Engineer: The target is the HicA toxin of an Actinomycetes toxin–antitoxin system: MKPQEYRRIAKLLRRLGCTSRAGRGDHEVWTCGCGRQHRAVLTRPGTISPGVMTDVVKKLTCLPEGWWMK

The starting binder is an antibody Fv: VH: QVQLVQSGAEVKKPGSSVKVSCKASGGTFRKGATSWVRQAPGQGLEYLGYILPVIDVTRYNQKFKGRVTITADKSTSTAYMELSSLRSEDTAVYYCARSYYTDSVVTPFAYWGQGTMVTVSS VL: DVVMTQSPLSLPVTLGQPASISCRSSQSLLDDDGETYLYWFQQRPGQSPRRLIYKLSNRDSGVPDRFSGSGSGTDFTLKISRVEAEDVGVYYCMQGIEEPDTFGQGTKLEIK

Where do they meet?

Analyst: The site centres on the target's Gly33–Gln37 loop, flanked by Arg21 and Arg39 and by a hydrophobic patch of Leu16, Leu63 and Pro64. Binder residues carry HC or LC, for heavy or light chain, and unlabelled residues are the target's. Numbering is sequential along each chain. All structures and binding changes here are predicted, not measured.

Engineer: Does the first trial, HC S35T + HC P108A + LC G96D, make the association less stable?

Analyst: Yes, predicted stability falls. Originally, HC Ser35 hydrogen-bonds to Arg36, HC Pro108 rests against Gly35, and LC Gly96 grazes Gln37. The variant cannot be placed reliably, so the cause is unclear.

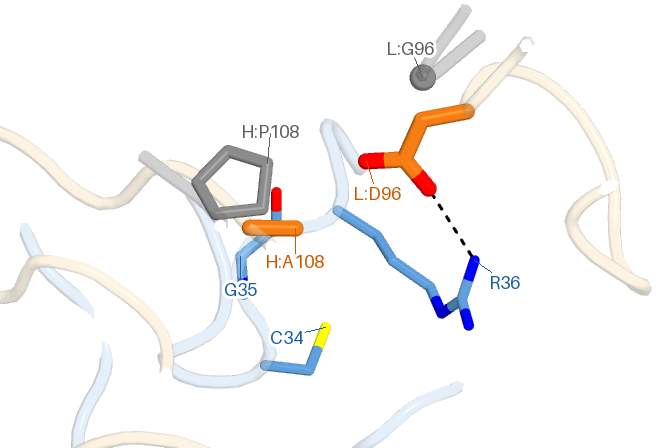
HC P108A and LC G96D near Cys34, Gly35 and Arg36, with old side chains gray, new ones orange and target residues blue. Here and below, any dashes link polar atoms that lie close in one sampled model; the text counts only contacts that most of the models share.

Engineer: How does HC V57I alter recognition?

Analyst: Predicted recognition is unchanged. Either side chain only brushes Cys62, so the extra carbon seems to add little.

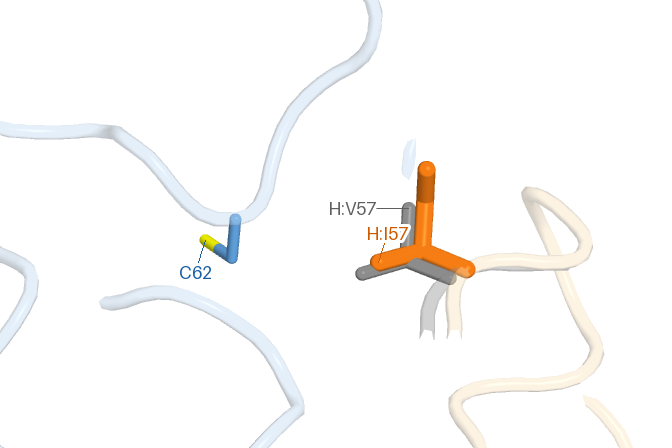
HC V57I beside Cys62.

Engineer: Would HC D103E + HC V106A + LC Y37F raise or lower binding?

Analyst: Neither, by prediction. HC Glu103 keeps the backbone bond to Ser20 but not Arg14, HC Ala106 retains Gly33 while losing Thr19 and Gly35, and LC Phe37 still meets Gln37.

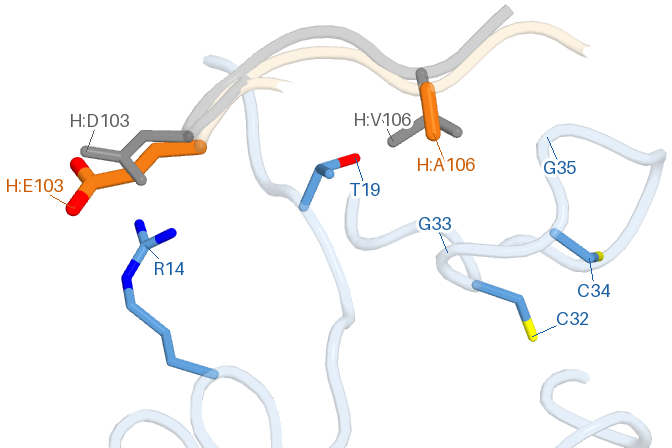
HC V106A and HC D103E with Arg14, Thr19, Gly33 and Gly35.

Engineer: My colleague thinks HC R59S binds more poorly than the parent sequence. Is that true?

Analyst: No, computed binding is comparable. Serine gives up the arginine's hydrogen bonds to Thr61, suggesting they are dispensable, although a new contact between LC Glu99 and Arg36 may compensate.

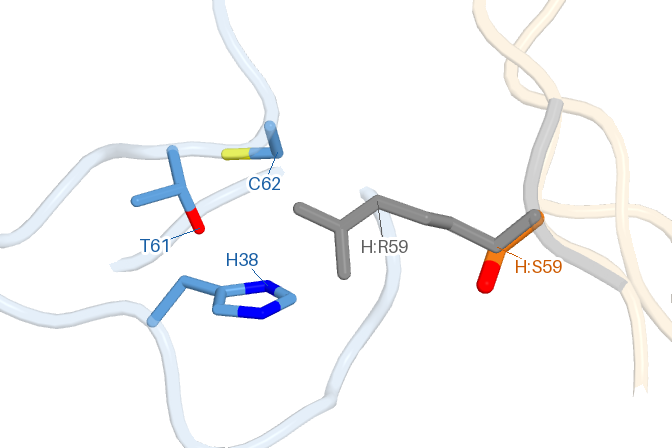
HC R59S with His38, Thr61 and Cys62.

Engineer: Does HC D103E + LC E35D destabilise the association?

Analyst: No, modelled stability is about the same. Both replacements conserve charge. HC Glu103 keeps the backbone bonds to Arg14 and Ser20, and LC Asp35 the salt bridge to Arg21. The starting design remains the parent sequence.

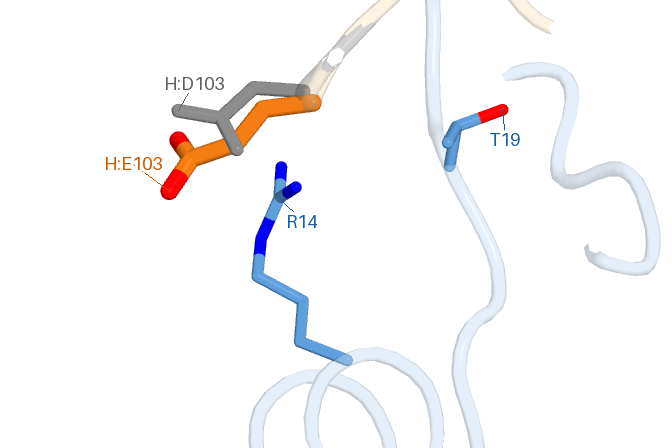
HC D103E near Arg14 and Thr19.

Engineer: What does LC D33F do to recognition?

Analyst: Predicted recognition improves, and this becomes the parent sequence. The CDR-L1 aspartate forms salt bridges with Arg21 and Arg39, whereas phenylalanine lies against Arg39 and Val41. Covering the valine and the arginine's hydrocarbon stem plausibly outweighs charge pairs that compete with water.

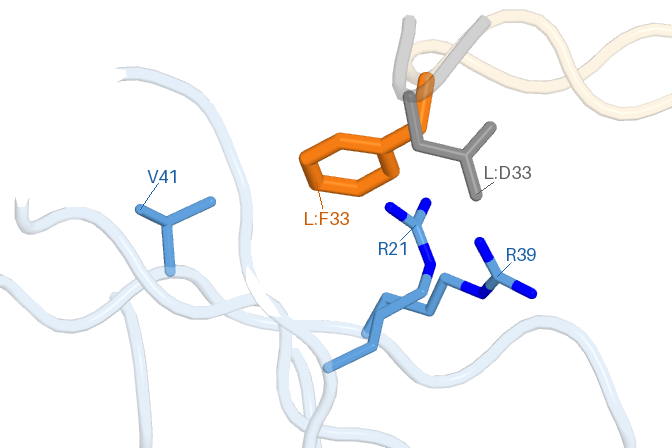
LC D33F with Arg21, Arg39 and Val41.

Engineer: Relative to that parent sequence, would HC S104T + LC Y37F raise or lower binding?

Analyst: Raise it, the prediction says, and both carry forward. HC position 104 skims Thr19 to Arg21 either way. LC Phe37 loses tyrosine's hydrogen bond to Arg39 but now nestles against Arg36 and Arg39 as well as Gln37. That fit may help, but it isn't isolated, and the earlier combination containing it is neutral.

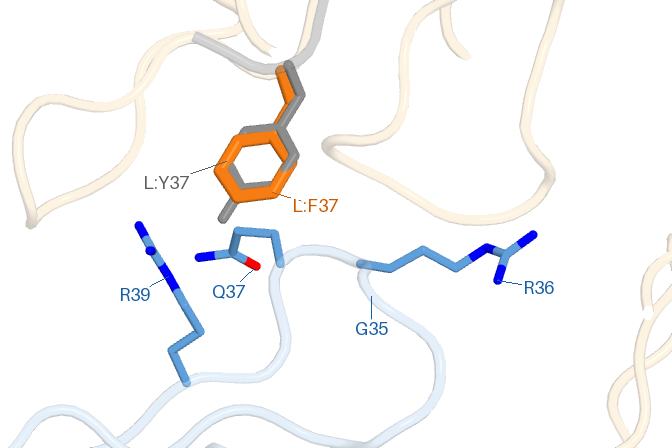
LC Y37F with Arg36, Gln37 and Arg39.

Engineer: My colleague expects poorer binding from HC Y50H + HC Y101R + LC I97L. Do you agree?

Analyst: Yes, predicted binding is far poorer. HC His50 keeps Arg36 but loses Cys34. HC Arg101 still bonds to the Gly17 backbone, but lacks tyrosine's bond to Cys18 and its close fit over Gly17 and Thr19. LC position 97 meets Gln37 either way. The tyrosine rings probably matter, though their shares can't be separated.

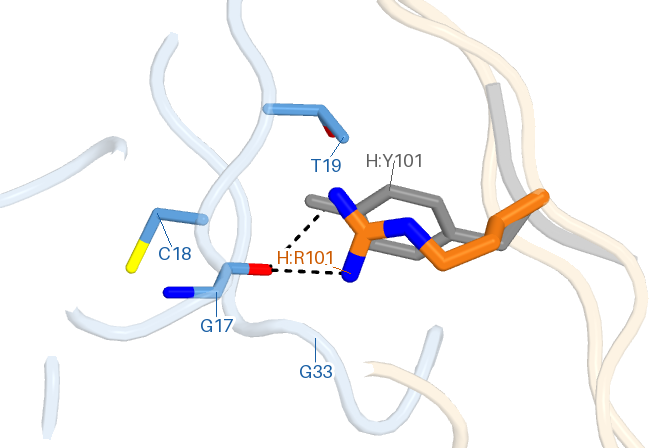
HC Y101R with Gly17, Cys18 and Thr19.

Engineer: Does HC I55M make the association less stable?

Analyst: Yes, it is computed to be less stable, despite new contacts elsewhere. In CDR-H2, isoleucine touches Leu16, Leu63 and Pro64, while methionine misses Leu63. This patch may prefer a branched, less flexible side chain.

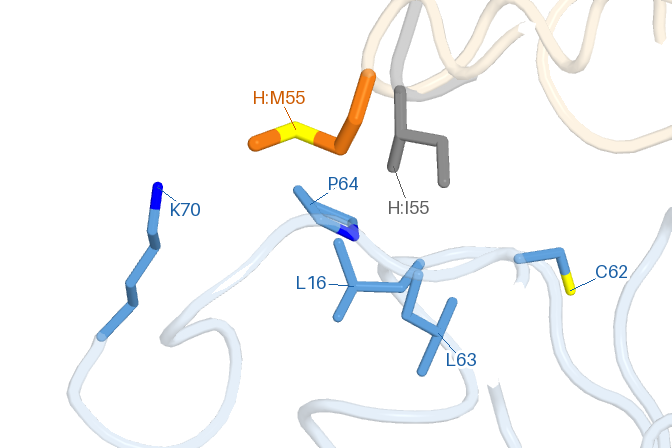
HC I55M with Leu16, Leu63 and Pro64.

Engineer: How does HC V105D + LC E35D affect recognition?

Analyst: Modelled recognition improves, and both join the parent sequence. HC position 105 hardly reaches Thr19 before or after. LC Asp35 keeps the salt bridges to Arg21 and Arg39 and fits more closely against Arg39. Added negative charge may suit this arginine-rich site, but neither replacement is tested alone.

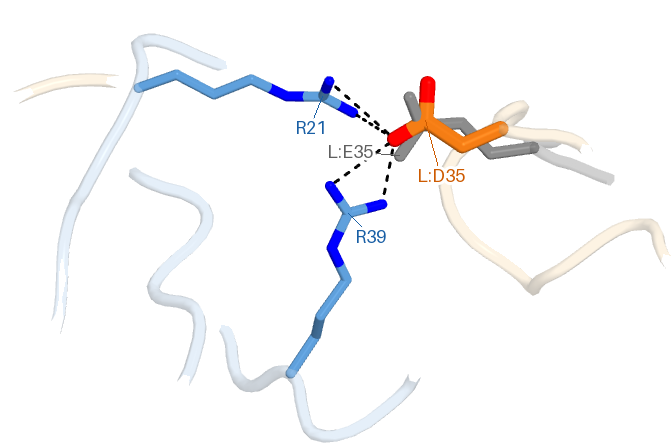
LC E35D with Arg21 and Arg39.

Engineer: Should HC L52I + HC V106A raise or lower binding?

Analyst: Neither; expected binding holds level. HC Ile52 keeps Cys34 and Cys62 but loses Gly33, and HC Ala106 keeps only Gly33, giving up Thr19, Thr31 and Gly35. New contacts from HC Lys31 and LC Asp31 may offset this.

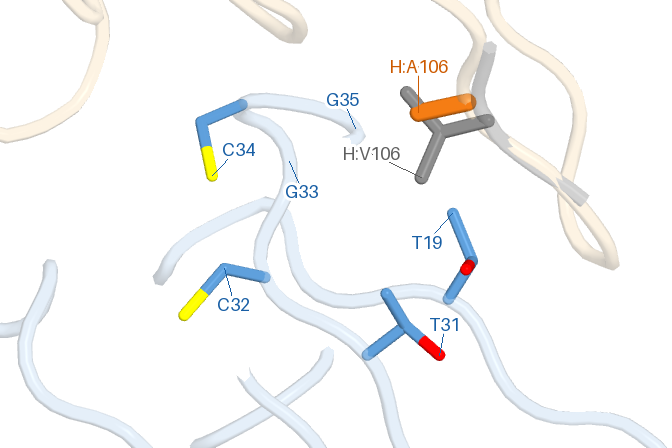
HC V106A with Thr19, Thr31, Gly33 and Gly35.

Engineer: Is HC S99D + HC D103E a poorer binder, as my colleague suspects?

Analyst: No, predicted binding is comparable. HC Asp99 skirts Gly33 through Arg36, where serine only grazes Gly33. HC Glu103 adds a salt bridge to Arg14, with no evident net benefit.

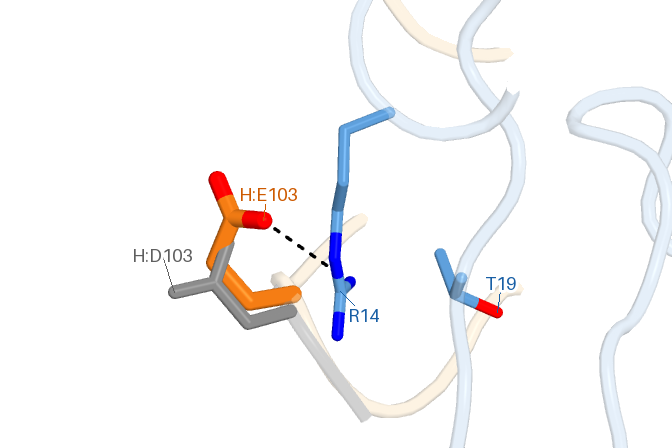
HC D103E beside Arg14 and Thr19.

Engineer: Does HC D103E alone loosen the association?

Analyst: No, computed stability is about the same. The bonds to Arg14 and Ser20 persist. They use the binder's backbone, which may be why side-chain length matters little.

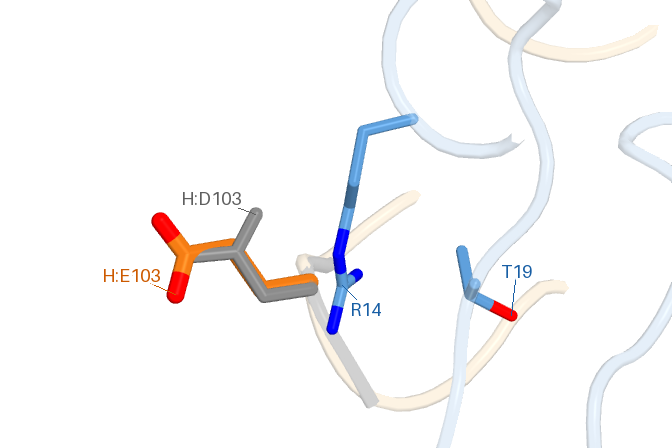
HC D103E with Arg14 and Thr19.

Engineer: How does HC V57I alter recognition in the current parent sequence?

Analyst: It is again predicted to be unchanged. Valine now leans on Pro64, and isoleucine does likewise.

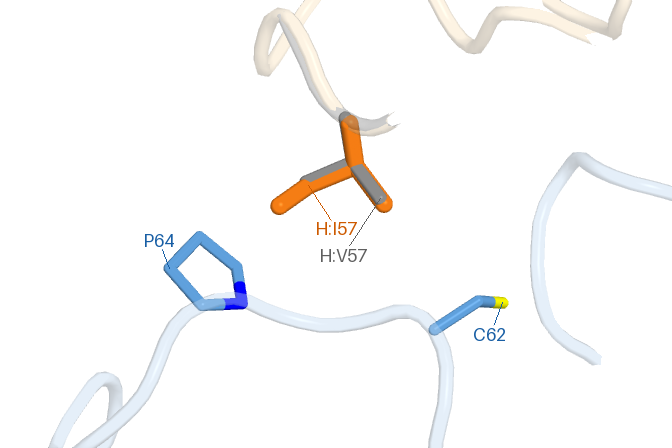
HC V57I with Cys62 and Pro64.

Engineer: Would HC S99D by itself raise or lower binding?

Analyst: Neither, according to the prediction. Aspartate extends serine's glancing contact with Gly33 along to Arg36, but forms no salt bridge there.

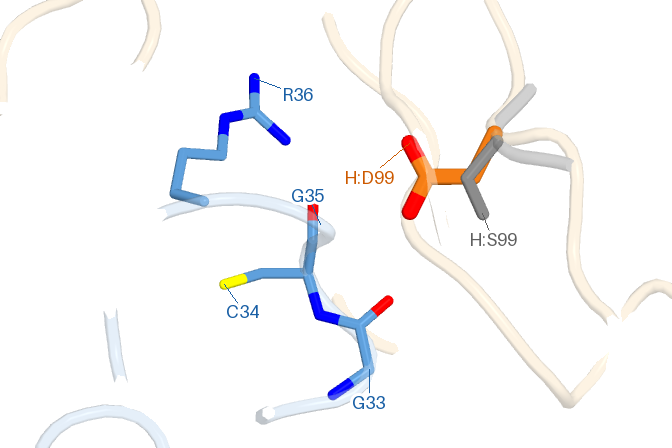
HC S99D beside Gly33 through Arg36.

Engineer: My colleague thinks HC L52I weakens binding. What is your opinion?

Analyst: Modelled binding is comparable. Both isomers cover Gly33, Cys34 and Cys62, so the branch point seems unimportant.

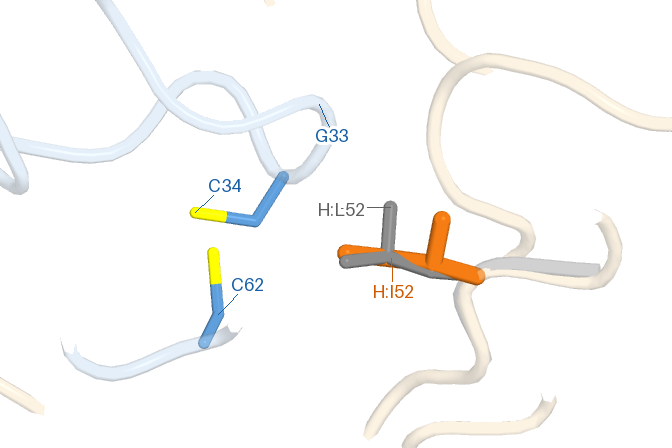
HC L52I with Gly33, Cys34 and Cys62.

Engineer: Does HC V57T + LC F33D make the association less stable?

Analyst: Yes, predicted stability drops, and the parent sequence stays. HC Thr57 trades Pro64 for contact and a hydrogen bond with Cys62. LC Phe33 covers Val29, Arg39 and Val41 and bonds through its backbone to Arg21, while aspartate scarcely reaches them. Losing the ring is the likely cause, given the LC D33F trial, though threonine may contribute.

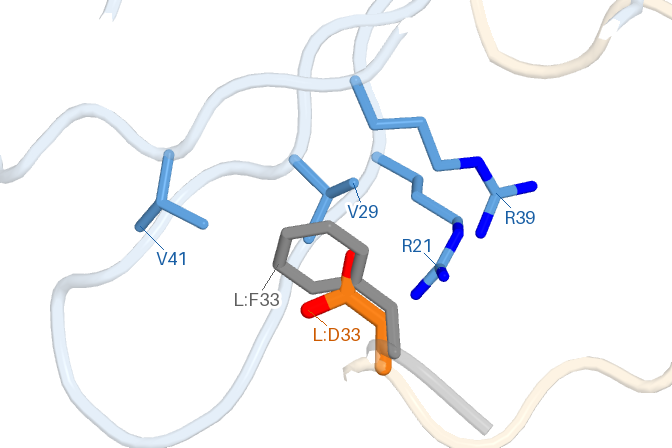
LC F33D with Arg21, Val29, Arg39 and Val41.

Engineer: How does HC S99D + HC V106A + LC G96A change recognition?

Analyst: Predicted recognition improves, and all are kept. HC Asp99 again skirts the central loop, HC Ala106 retains only Gly33, and LC Ala96, like glycine, lightly touches Arg36 and Gln37. Elsewhere, HC Ala33 gains contact with Cys34 and LC Asp31 bonds to Gln37, while HC Tyr101 loses its bond to Cys18. These contacts don't clearly explain the gain.

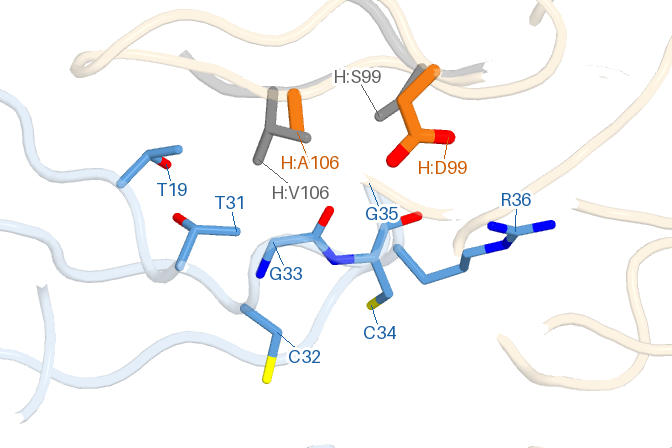
HC V106A and HC S99D with Thr19 and Thr31 through Arg36.

Engineer: Which design is best overall?

Analyst: That one, carrying HC S99D + S104T + V105D + V106A and LC D33F + E35D + Y37F + G96A. It is predicted to bind far better than the start, with a confidently modelled interface. Its sequence is: VH: QVQLVQSGAEVKKPGSSVKVSCKASGGTFRKGATSWVRQAPGQGLEYLGYILPVIDVTRYNQKFKGRVTITADKSTSTAYMELSSLRSEDTAVYYCARDYYTDTDATPFAYWGQGTMVTVSS VL: DVVMTQSPLSLPVTLGQPASISCRSSQSLLDDFGDTFLYWFQQRPGQSPRRLIYKLSNRDSGVPDRFSGSGSGTDFTLKISRVEAEDVGVYYCMQAIEEPDTFGQGTKLEIK

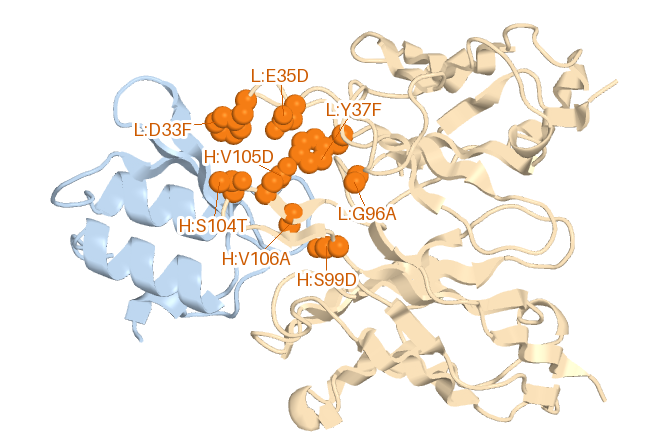
The final complex, with the target pale blue, the binder pale orange and changed side chains as orange spheres.

Engineer: What does this target want from a binder?

Analyst: Most clearly, the predictions favor phenylalanine at LC 33, over Val29, Arg39 and Val41. The best design also pairs acids at LC 31, 35 and 101 with the target's arginines and sets LC Phe37 against Arg36, Gln37 and Arg39.

On the heavy chain, they favor branched, hydrophobic HC Ile55 at the leucine patch and, less certainly, tyrosines at HC 50 and 101. HC 52 accepts leucine or isoleucine, and HC 103 either acid for its backbone bonds.

They argue against methionine at HC 55, aspartate at LC 33, and the combinations that replace both tyrosines or alter HC Ser35, HC Pro108 and LC Gly96 together. Close hydrophobic fit appears more dependable here than simply adding a salt bridge.